# Fitting a helical minibinder to a DUF1642 protein

How does a small protein cover exposed hydrophobic side chains while accommodating the charges around them? That is the problem posed by this site on a bacterial DUF1642 domain-containing protein, where tryptophans and leucines lie among arginines, lysines, glutamates and stretches of loop backbone.

Target sequence: MKYYRVHTDEIAWLTKQPRGIFTAVWKLIEAGVTTEEETAEYWRNRRYFEEALPLPPYYEAGNPDGAVTWFKDTEKGNDIWRQMTFYRAMGAKYGVAFFISECDEIPGEVIYEDDFQIAVKGQKPDVRITTKPLEE

Starting minibinder, 77 residues long: MSEQEQFMLDAMEEFAGIHGLTPEEYKRFEAEMEPKIEAIIEEGKRLYGADNLKEQFKFLMRVVAKNLKAFKKRLAQ

The two are predicted to dock like this:
């Protein structure tokens, strides 16, 4: 099965891995650079994702293993990704470069899984991960 | 500021984004945490030893996560 992750080139403090798209756009909102309409749209999208994609339970301990989530290349995983059109547009408008990383095998130790995603700690050295700029 | 204080402030910002706090909610969370920061850091030093930064940082992370979860529950009420 293919797995993919969309991220920036900024290393997240918590995971020591490239920062994911959700938090990257939240930082634009926190910085106050977005319009009132964009901010309202962000919170509408955020509420949708909070209901559709539950926060993994390991965050109750603060994610001490530094796990990151990967979407499954399945109908369900891809449906969540398709709903992120607004987030991609915000990156394009405000100059936040996004990348996509892909692999054909589970890239580390799975500590959480649902129908949409896996959460993985570490990295298996024999799994090839390819990274390229996100087109669009 | 100390390494532990910087770590806590960084954790608070990172977890605020993960849990989807608005800028106003984040400002309120910071205000609630501010008077606790020094005591939390000293507790971590006592539990794990002043030279064990790795275990101190894991403790600080857990405390920030716990406080943010409680804060978010109060917002939902």
């Amino acid at each position: 099965m293919k797995y993919y992750r969309v991220h920036t080139d900024e290393i997240a403090w918590l995971t020591k891995q490239p920062r994911g798209i959700f938090t990257a756009v939240w930082k634009l909102i926190e910085a106050g650079v977005t319009t009132e309409e964009e901010t309202a749209e962000y919170w509408r999208n955020r509420r949708y994702f909070e209901e559709a994609l539950p926060l993994p339970p390991y965050y109750e301990a603060g994610n001490p293993d530094g796990a990151v989530t990967w979407f499954k290349d399945t109908e369900k995983g891809n449906d969540i990704w398709r709903q992120m059109t607004f987030y991609r547009a915000m990156g394009a408008k405000y100059g936040v470069a996004f990348f996509i990383s892909e692999c054909d095998e589970i890239p580390g130790e799975v500590i959480y899984e649902d129908d949409f995603q896996i959460a993985v700690k570490g990295q298996k050295p024999d799994v090839r991960i390819t990274t390229k700029p996100l087109e669009e | 500021m100390s390494e532990q204080e910087q770590f806590m402030l960084d954790a608070m910002e990172e977890f605020a984004g993960i849990h989807g706090l608005t800028p106003e909610e984040y400002k309120r969370f910071e205000a609630e945490m501010e008077p606790k920061i020094e005591a939390i850091i000293e507790e971590g030093k006592r539990l794990y030893g002043a030279d064990n930064l790795k275990e101190q940082f894991k403790f600080l992370m857990r405390v920030v996560a716990k406080n943010l979860k409680a804060f978010k529950k109060r917002l939902a009420q």

Every structure and binding effect described here comes from computation, not measurement.

In the starting model, the binder's helix 1 runs past target W13, L14 and W26 and ends near target R46 and Y59. A loop and the beginning of helix 2 meet target W26, I29, E30 and W43, while helix 3 reaches the stretch from target E60 to P64.

Each candidate carries one swap and is compared with the incumbent, the best design so far. Residues belong to the binder unless they are introduced as the target's.

## Helices 1 and 3 at the hydrophobic patches

The first candidate, A16E, is predicted to be very harmful. The small A16 on helix 1 rests against target W26, and with glutamate there the binder cannot be placed reliably. A longer, charged side chain probably fits poorly so close to the indole ring.

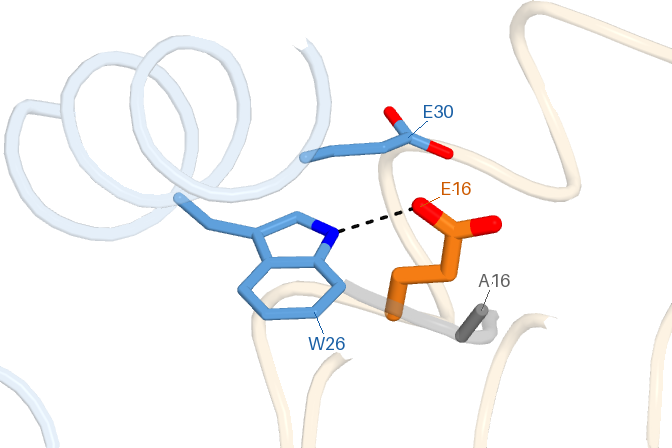
A16E is shown near target W26 and E30, with the old side chain in gray, the new one in orange and target residues in blue. The close-ups each come from a single predicted structure, whose polar contacts are dashed; the text counts only contacts that most of the models share.

F15L is expected to give a stronger binder, and it becomes the incumbent. On helix 1, phenylalanine touches target L14 and G62. Leucine keeps only the contact with target G62, while M61 gains one with target N63. The smaller hydrophobic group may let helix 3 settle closer to that loop.

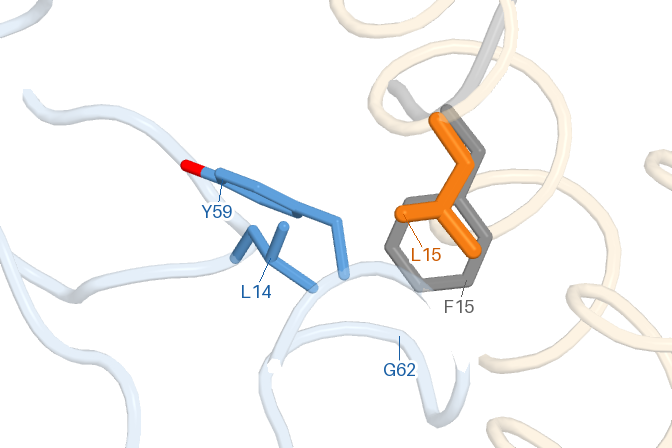
F15L is shown with target L14, Y59 and G62.

With L15 carried forward, M61F is expected to make a much weaker binder. M61 extends from helix 3 to target L14, G62, N63 and P64, whereas the phenylalanine version yields no trustworthy complex. A flexible methionine can plausibly follow this uneven surface where a rigid ring cannot.

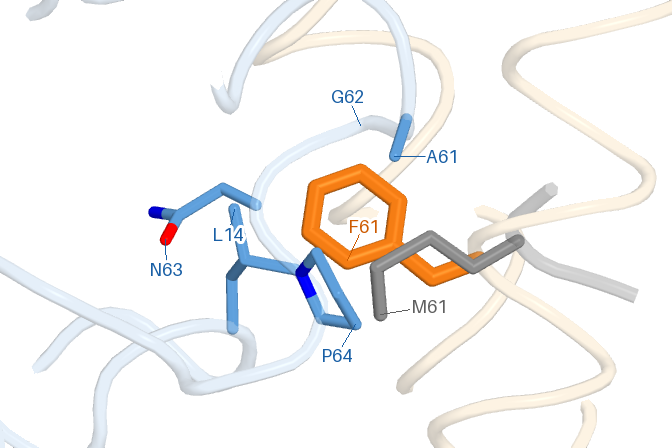
M61F appears beside target L14 and the stretch from target A61 to P64.

G17Y is predicted to be harmful. Late in helix 1, G17 forms a backbone hydrogen bond with target R46. Tyrosine preserves it and adds packing against target F22 and W26, but L21 loses its backbone bond to target W26, and the contacts around target W13 rearrange. Making room for the ring seems to cost more than it returns.

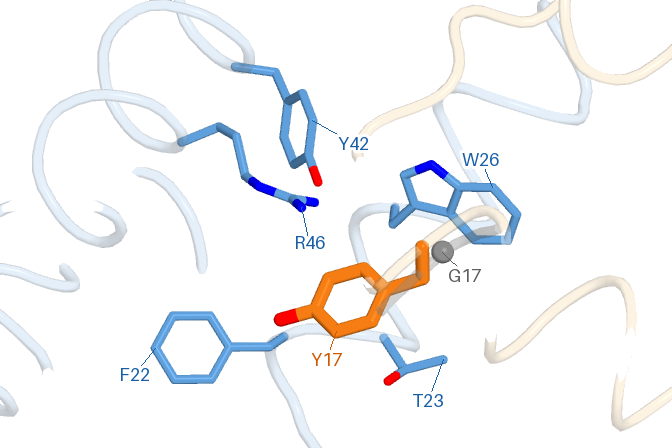
G17Y is shown among target F22, T23, W26, Y42 and R46.

The A11K candidate is expected to be a far weaker binder. A11 lies against target W13, and lysine leaves the binding arrangement uncertain. As at position 16, the likely difficulty is a long, charged side chain where helix 1 passes close to a tryptophan.

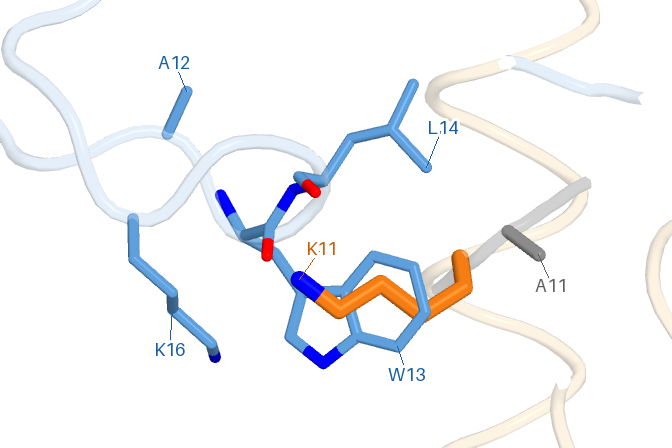
A11K is laid onto the earlier design's pose, beside target A12, W13, L14 and K16.

R62K is predicted to be harmless, with no real gain, so the incumbent keeps arginine. R62 on helix 3 only grazes target A61, while lysine lies against target A61 and P64. The charge is preserved, and the added contact appears to matter little.

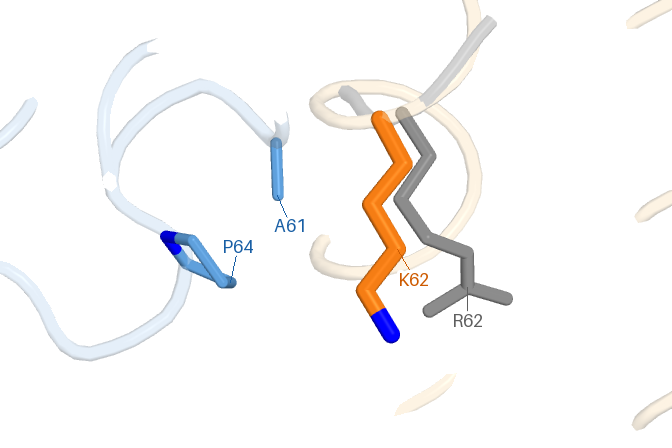
R62K is shown next to target A61 and P64.

## Along the face of helix 1

F7D is expected to produce a weaker binder. Both side chains touch target W13, but with aspartate, D10 loses its hydrogen bond to that tryptophan and M61 loses contact with target N63. New contacts from H19 and P23 do not compensate. A carboxylate is presumably a poorer partner for the indole than a phenyl ring is.

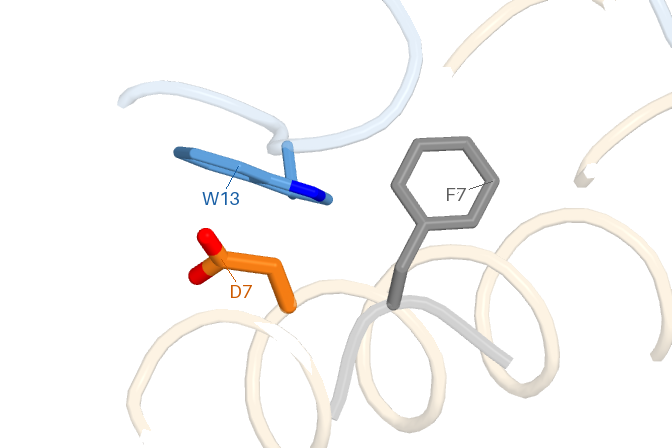
F7D is shown with target W13.

I18R is predicted to be a harmful swap. I18 leans on target Y59 and makes a backbone hydrogen bond with target R46. Arginine retains both and adds a hydrogen bond to target Y59, while elsewhere E13 stops packing against target W26 and contacts at target W13 change. A positive charge near target R46 may outweigh the extra bond.

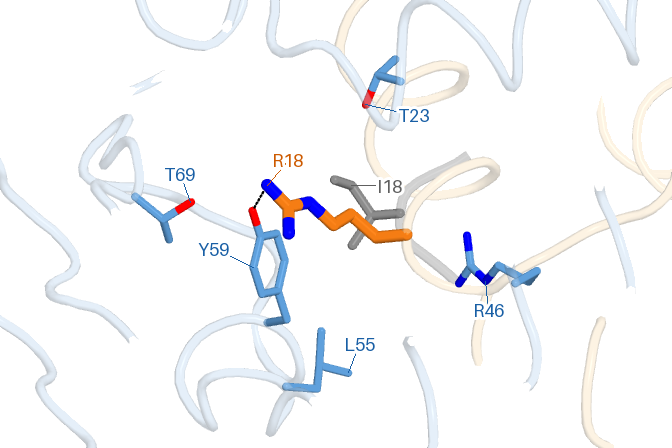
I18R appears with target T23, R46, L55, Y59 and T69.

With E14W, the design is expected to be a weaker binder. In the incumbent, E14 touches target L14, and tryptophan extends that reach to target Y59 and N63. E3 and Q6 also engage target W13, although D10 loses its hydrogen bond there. These contacts do not readily explain the decline, but removing a negative charge near target R19 could contribute.

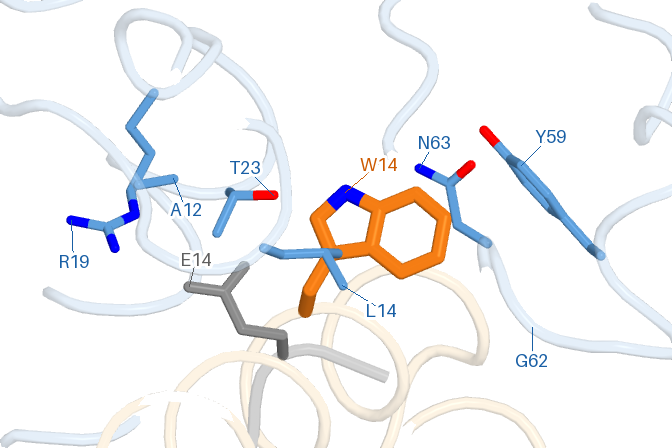
E14W is shown with neighbors including target L14, R19, Y59 and N63.

## Helix 3 and the loop after helix 1

K69L is predicted to be harmless but no better, and it is not kept. K69 on helix 3 both touches target E60 and forms a salt bridge with it, whereas leucine offers packing alone. Surface salt bridges often contribute little because water competes for both charges, which may be the case here.

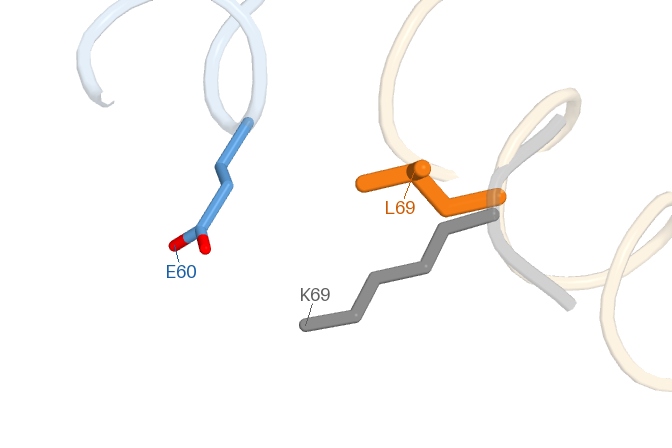
K69L is shown beside target E60.

L21D is predicted to be severely harmful. This loop residue hydrogen-bonds to target W26 through its backbone, and the aspartate candidate has no dependable placement on the target. Aspartate has the same backbone atoms, so the bond alone is no explanation. Leucine may help hold the binder's own loop in shape.

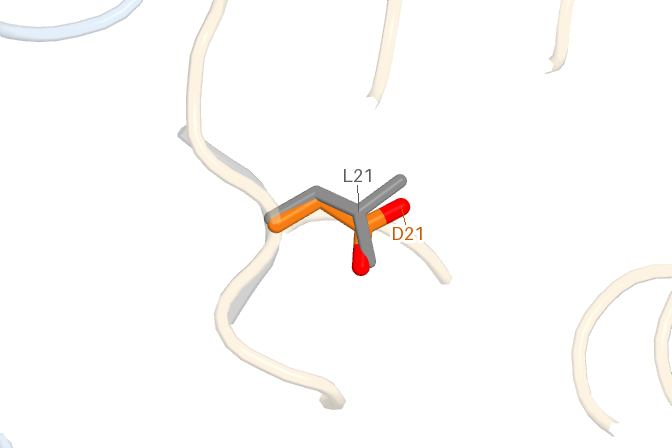
L21D is shown with no target residue close enough to be drawn.

A65M is expected to give a much stronger binder, and it joins L15 in the incumbent. On helix 3, alanine reaches only target A61, while methionine also covers target G62. Helix 1 adjusts too: E3 and Q6 meet target W13, with Q6 forming a hydrogen bond as D10 gives one up, and A16 leaves target W26. The longer side chain probably fills spare room, though the benefit may partly reflect this wider adjustment.

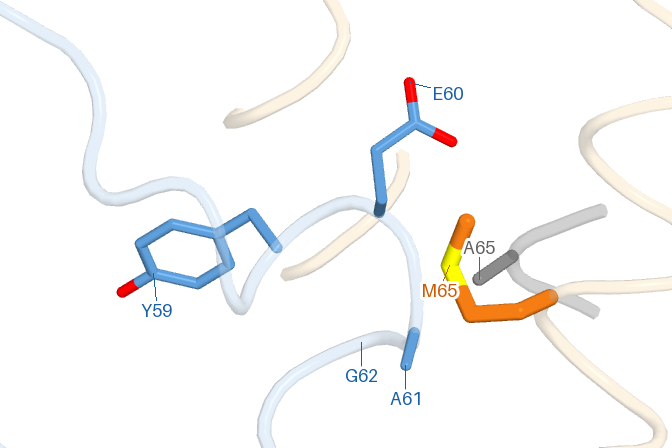
A65M appears alongside target Y59, E60, A61 and G62.

## Around the target's tryptophans and L14

Y26R is predicted to be highly harmful. Y26 on helix 2 lies against target W26 and E30. Arginine exchanges that packing for a salt bridge with target E30, and E3 and Q6 lose target W13 as residues further along helix 1 engage it. Charge pairing appears to be a poor substitute for the ring's broad surface.

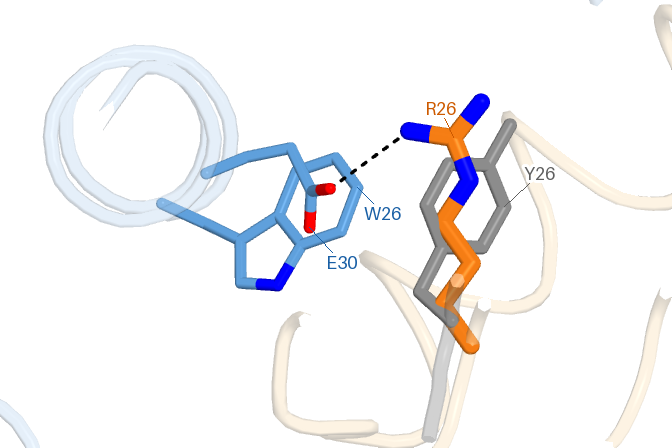
Y26R is shown with target W26 and E30.

The E13R candidate is expected to be a weaker binder. E13 on helix 1 touches target W26, K27 and E30, pairing with the lysine but sitting close to the glutamate's like charge. Arginine turns that repulsion into a salt bridge, yet contacts only target E30. Giving up target W26 and K27 probably costs more than the new pairing gains.

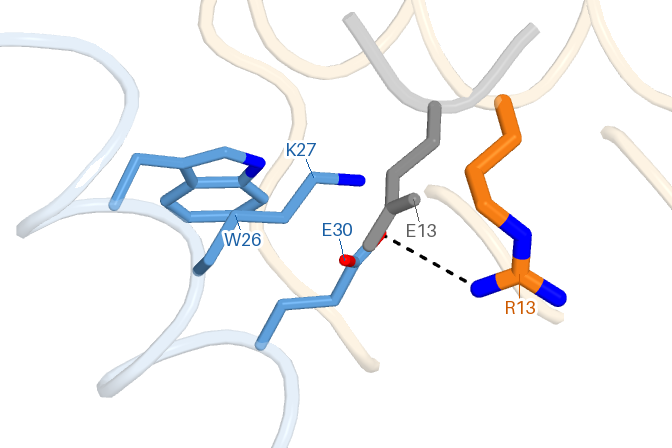
E13R is shown near target W26, K27 and E30.

D10F is predicted to be very harmful. In the incumbent, D10 on helix 1 touches target W13, hydrogen-bonds to the backbone of target W13 and L14, and forms a salt bridge with target R19. Phenylalanine keeps only the packing, and E3 and Q6 disengage from target W13. The carboxylate seems to anchor this loop in a way a nonpolar ring cannot.

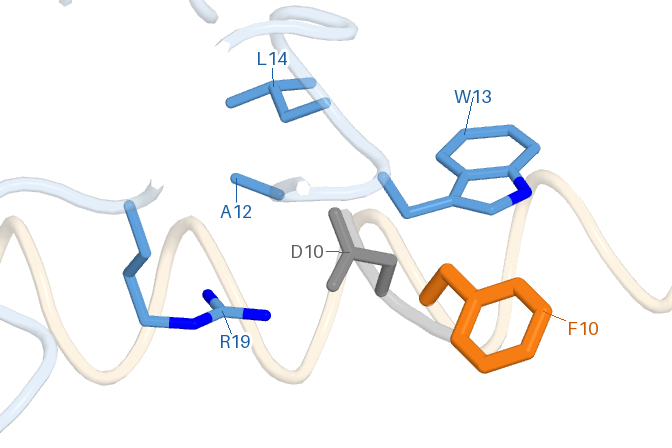
D10F appears with target A12, W13, L14 and R19.

E13W is predicted to be helpful and enters the incumbent. The salt bridge with target K27 goes, as does the repulsion from target E30. The binder's new tryptophan retains packing against target W26, K27 and E30 and spreads to target R19 and T23. It also makes a hydrogen bond to target E30 and a backbone hydrogen bond to target W26. Taken with E13R, this suggests that coverage matters more here than charge pairing.

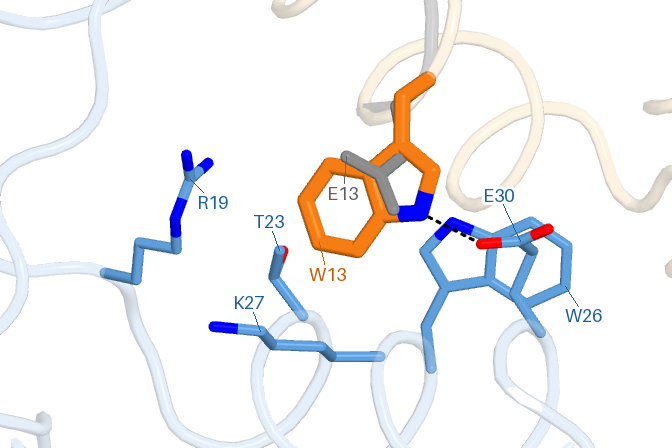
E13W is shown among target R19, T23, W26, K27 and E30.

L15M is expected to yield a much weaker binder. By now L15 touches target L14, Y59 and G62. Methionine adds target N63, but the binder shifts: E3 and Q6 lose target W13 and F7 loses target L14, while M8 and A11 meet target W13 and E14 pairs with target K27. Since leucine also outperforms phenylalanine, its compact, branched shape may be what seats the helix.

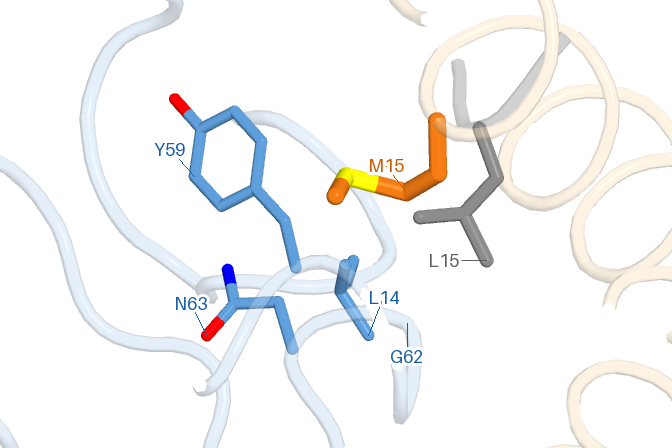
L15M is shown beside target L14, Y59, G62 and N63.

Y26L is predicted to be strongly harmful. Leucine replaces the ring lying against target W26 and E30, and no reliable complex emerges. With both arginine and leucine faring badly, this position appears to need something tyrosine supplies, most likely its flat aromatic surface.

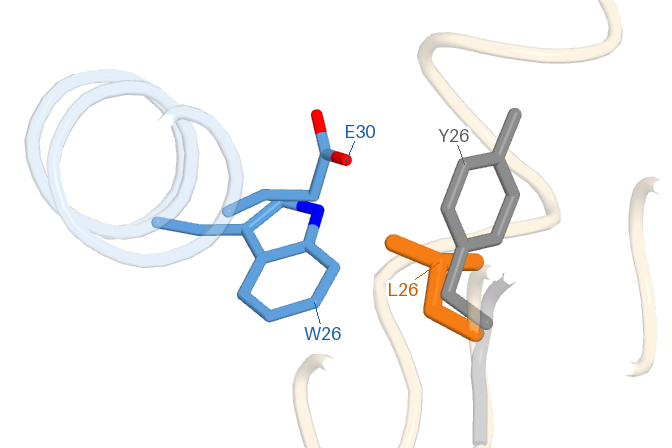
Y26L is laid onto the earlier design's pose, next to target W26 and E30.

## The interface as a whole

The best design overall is F15L/A65M/E13W, which is expected to be a much stronger binder than the starting design and has a confidently modelled interface.

Final sequence: MSEQEQFMLDAMWELAGIHGLTPEEYKRFEAEMEPKIEAIIEEGKRLYGADNLKEQFKFLMRVVMKNLKAFKKRLAQ

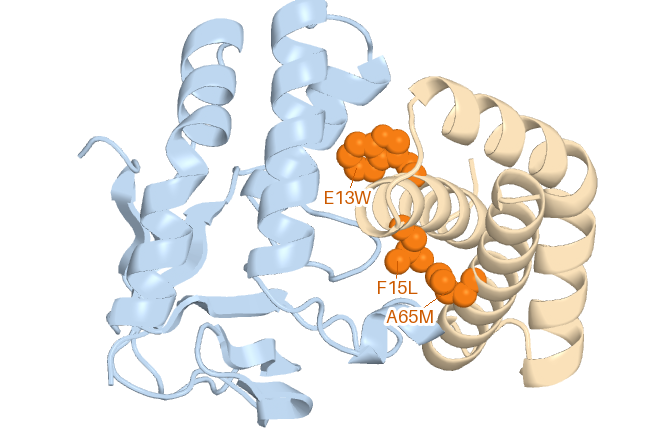
The whole final complex is shown with the target in pale blue, the binder in pale orange and the side chains that differ from the start as orange spheres.

The predictions favor a binder whose helix 1 carries much of the interface, with an aromatic F7 against target W13, an acidic D10 holding the adjacent backbone and target R19, and a broad tryptophan at position 13 spanning target R19 to E30. Further along, they favor glutamate at 14, leucine at 15 and hydrophobic isoleucine at 18, with small residues at 11, 16 and 17. Beyond that helix, they prefer leucine at loop position 21, tyrosine at 26, and flexible methionines at 61 and 65 around target G62. Positions 62 and 69 tolerate the swaps tried.

The same predictions argue against introducing charge at 7, 11, 16, 18 or 21, placing bulky rings at 10, 14, 17 or 61, using methionine at 15, or trading broad packing for a salt bridge with target E30.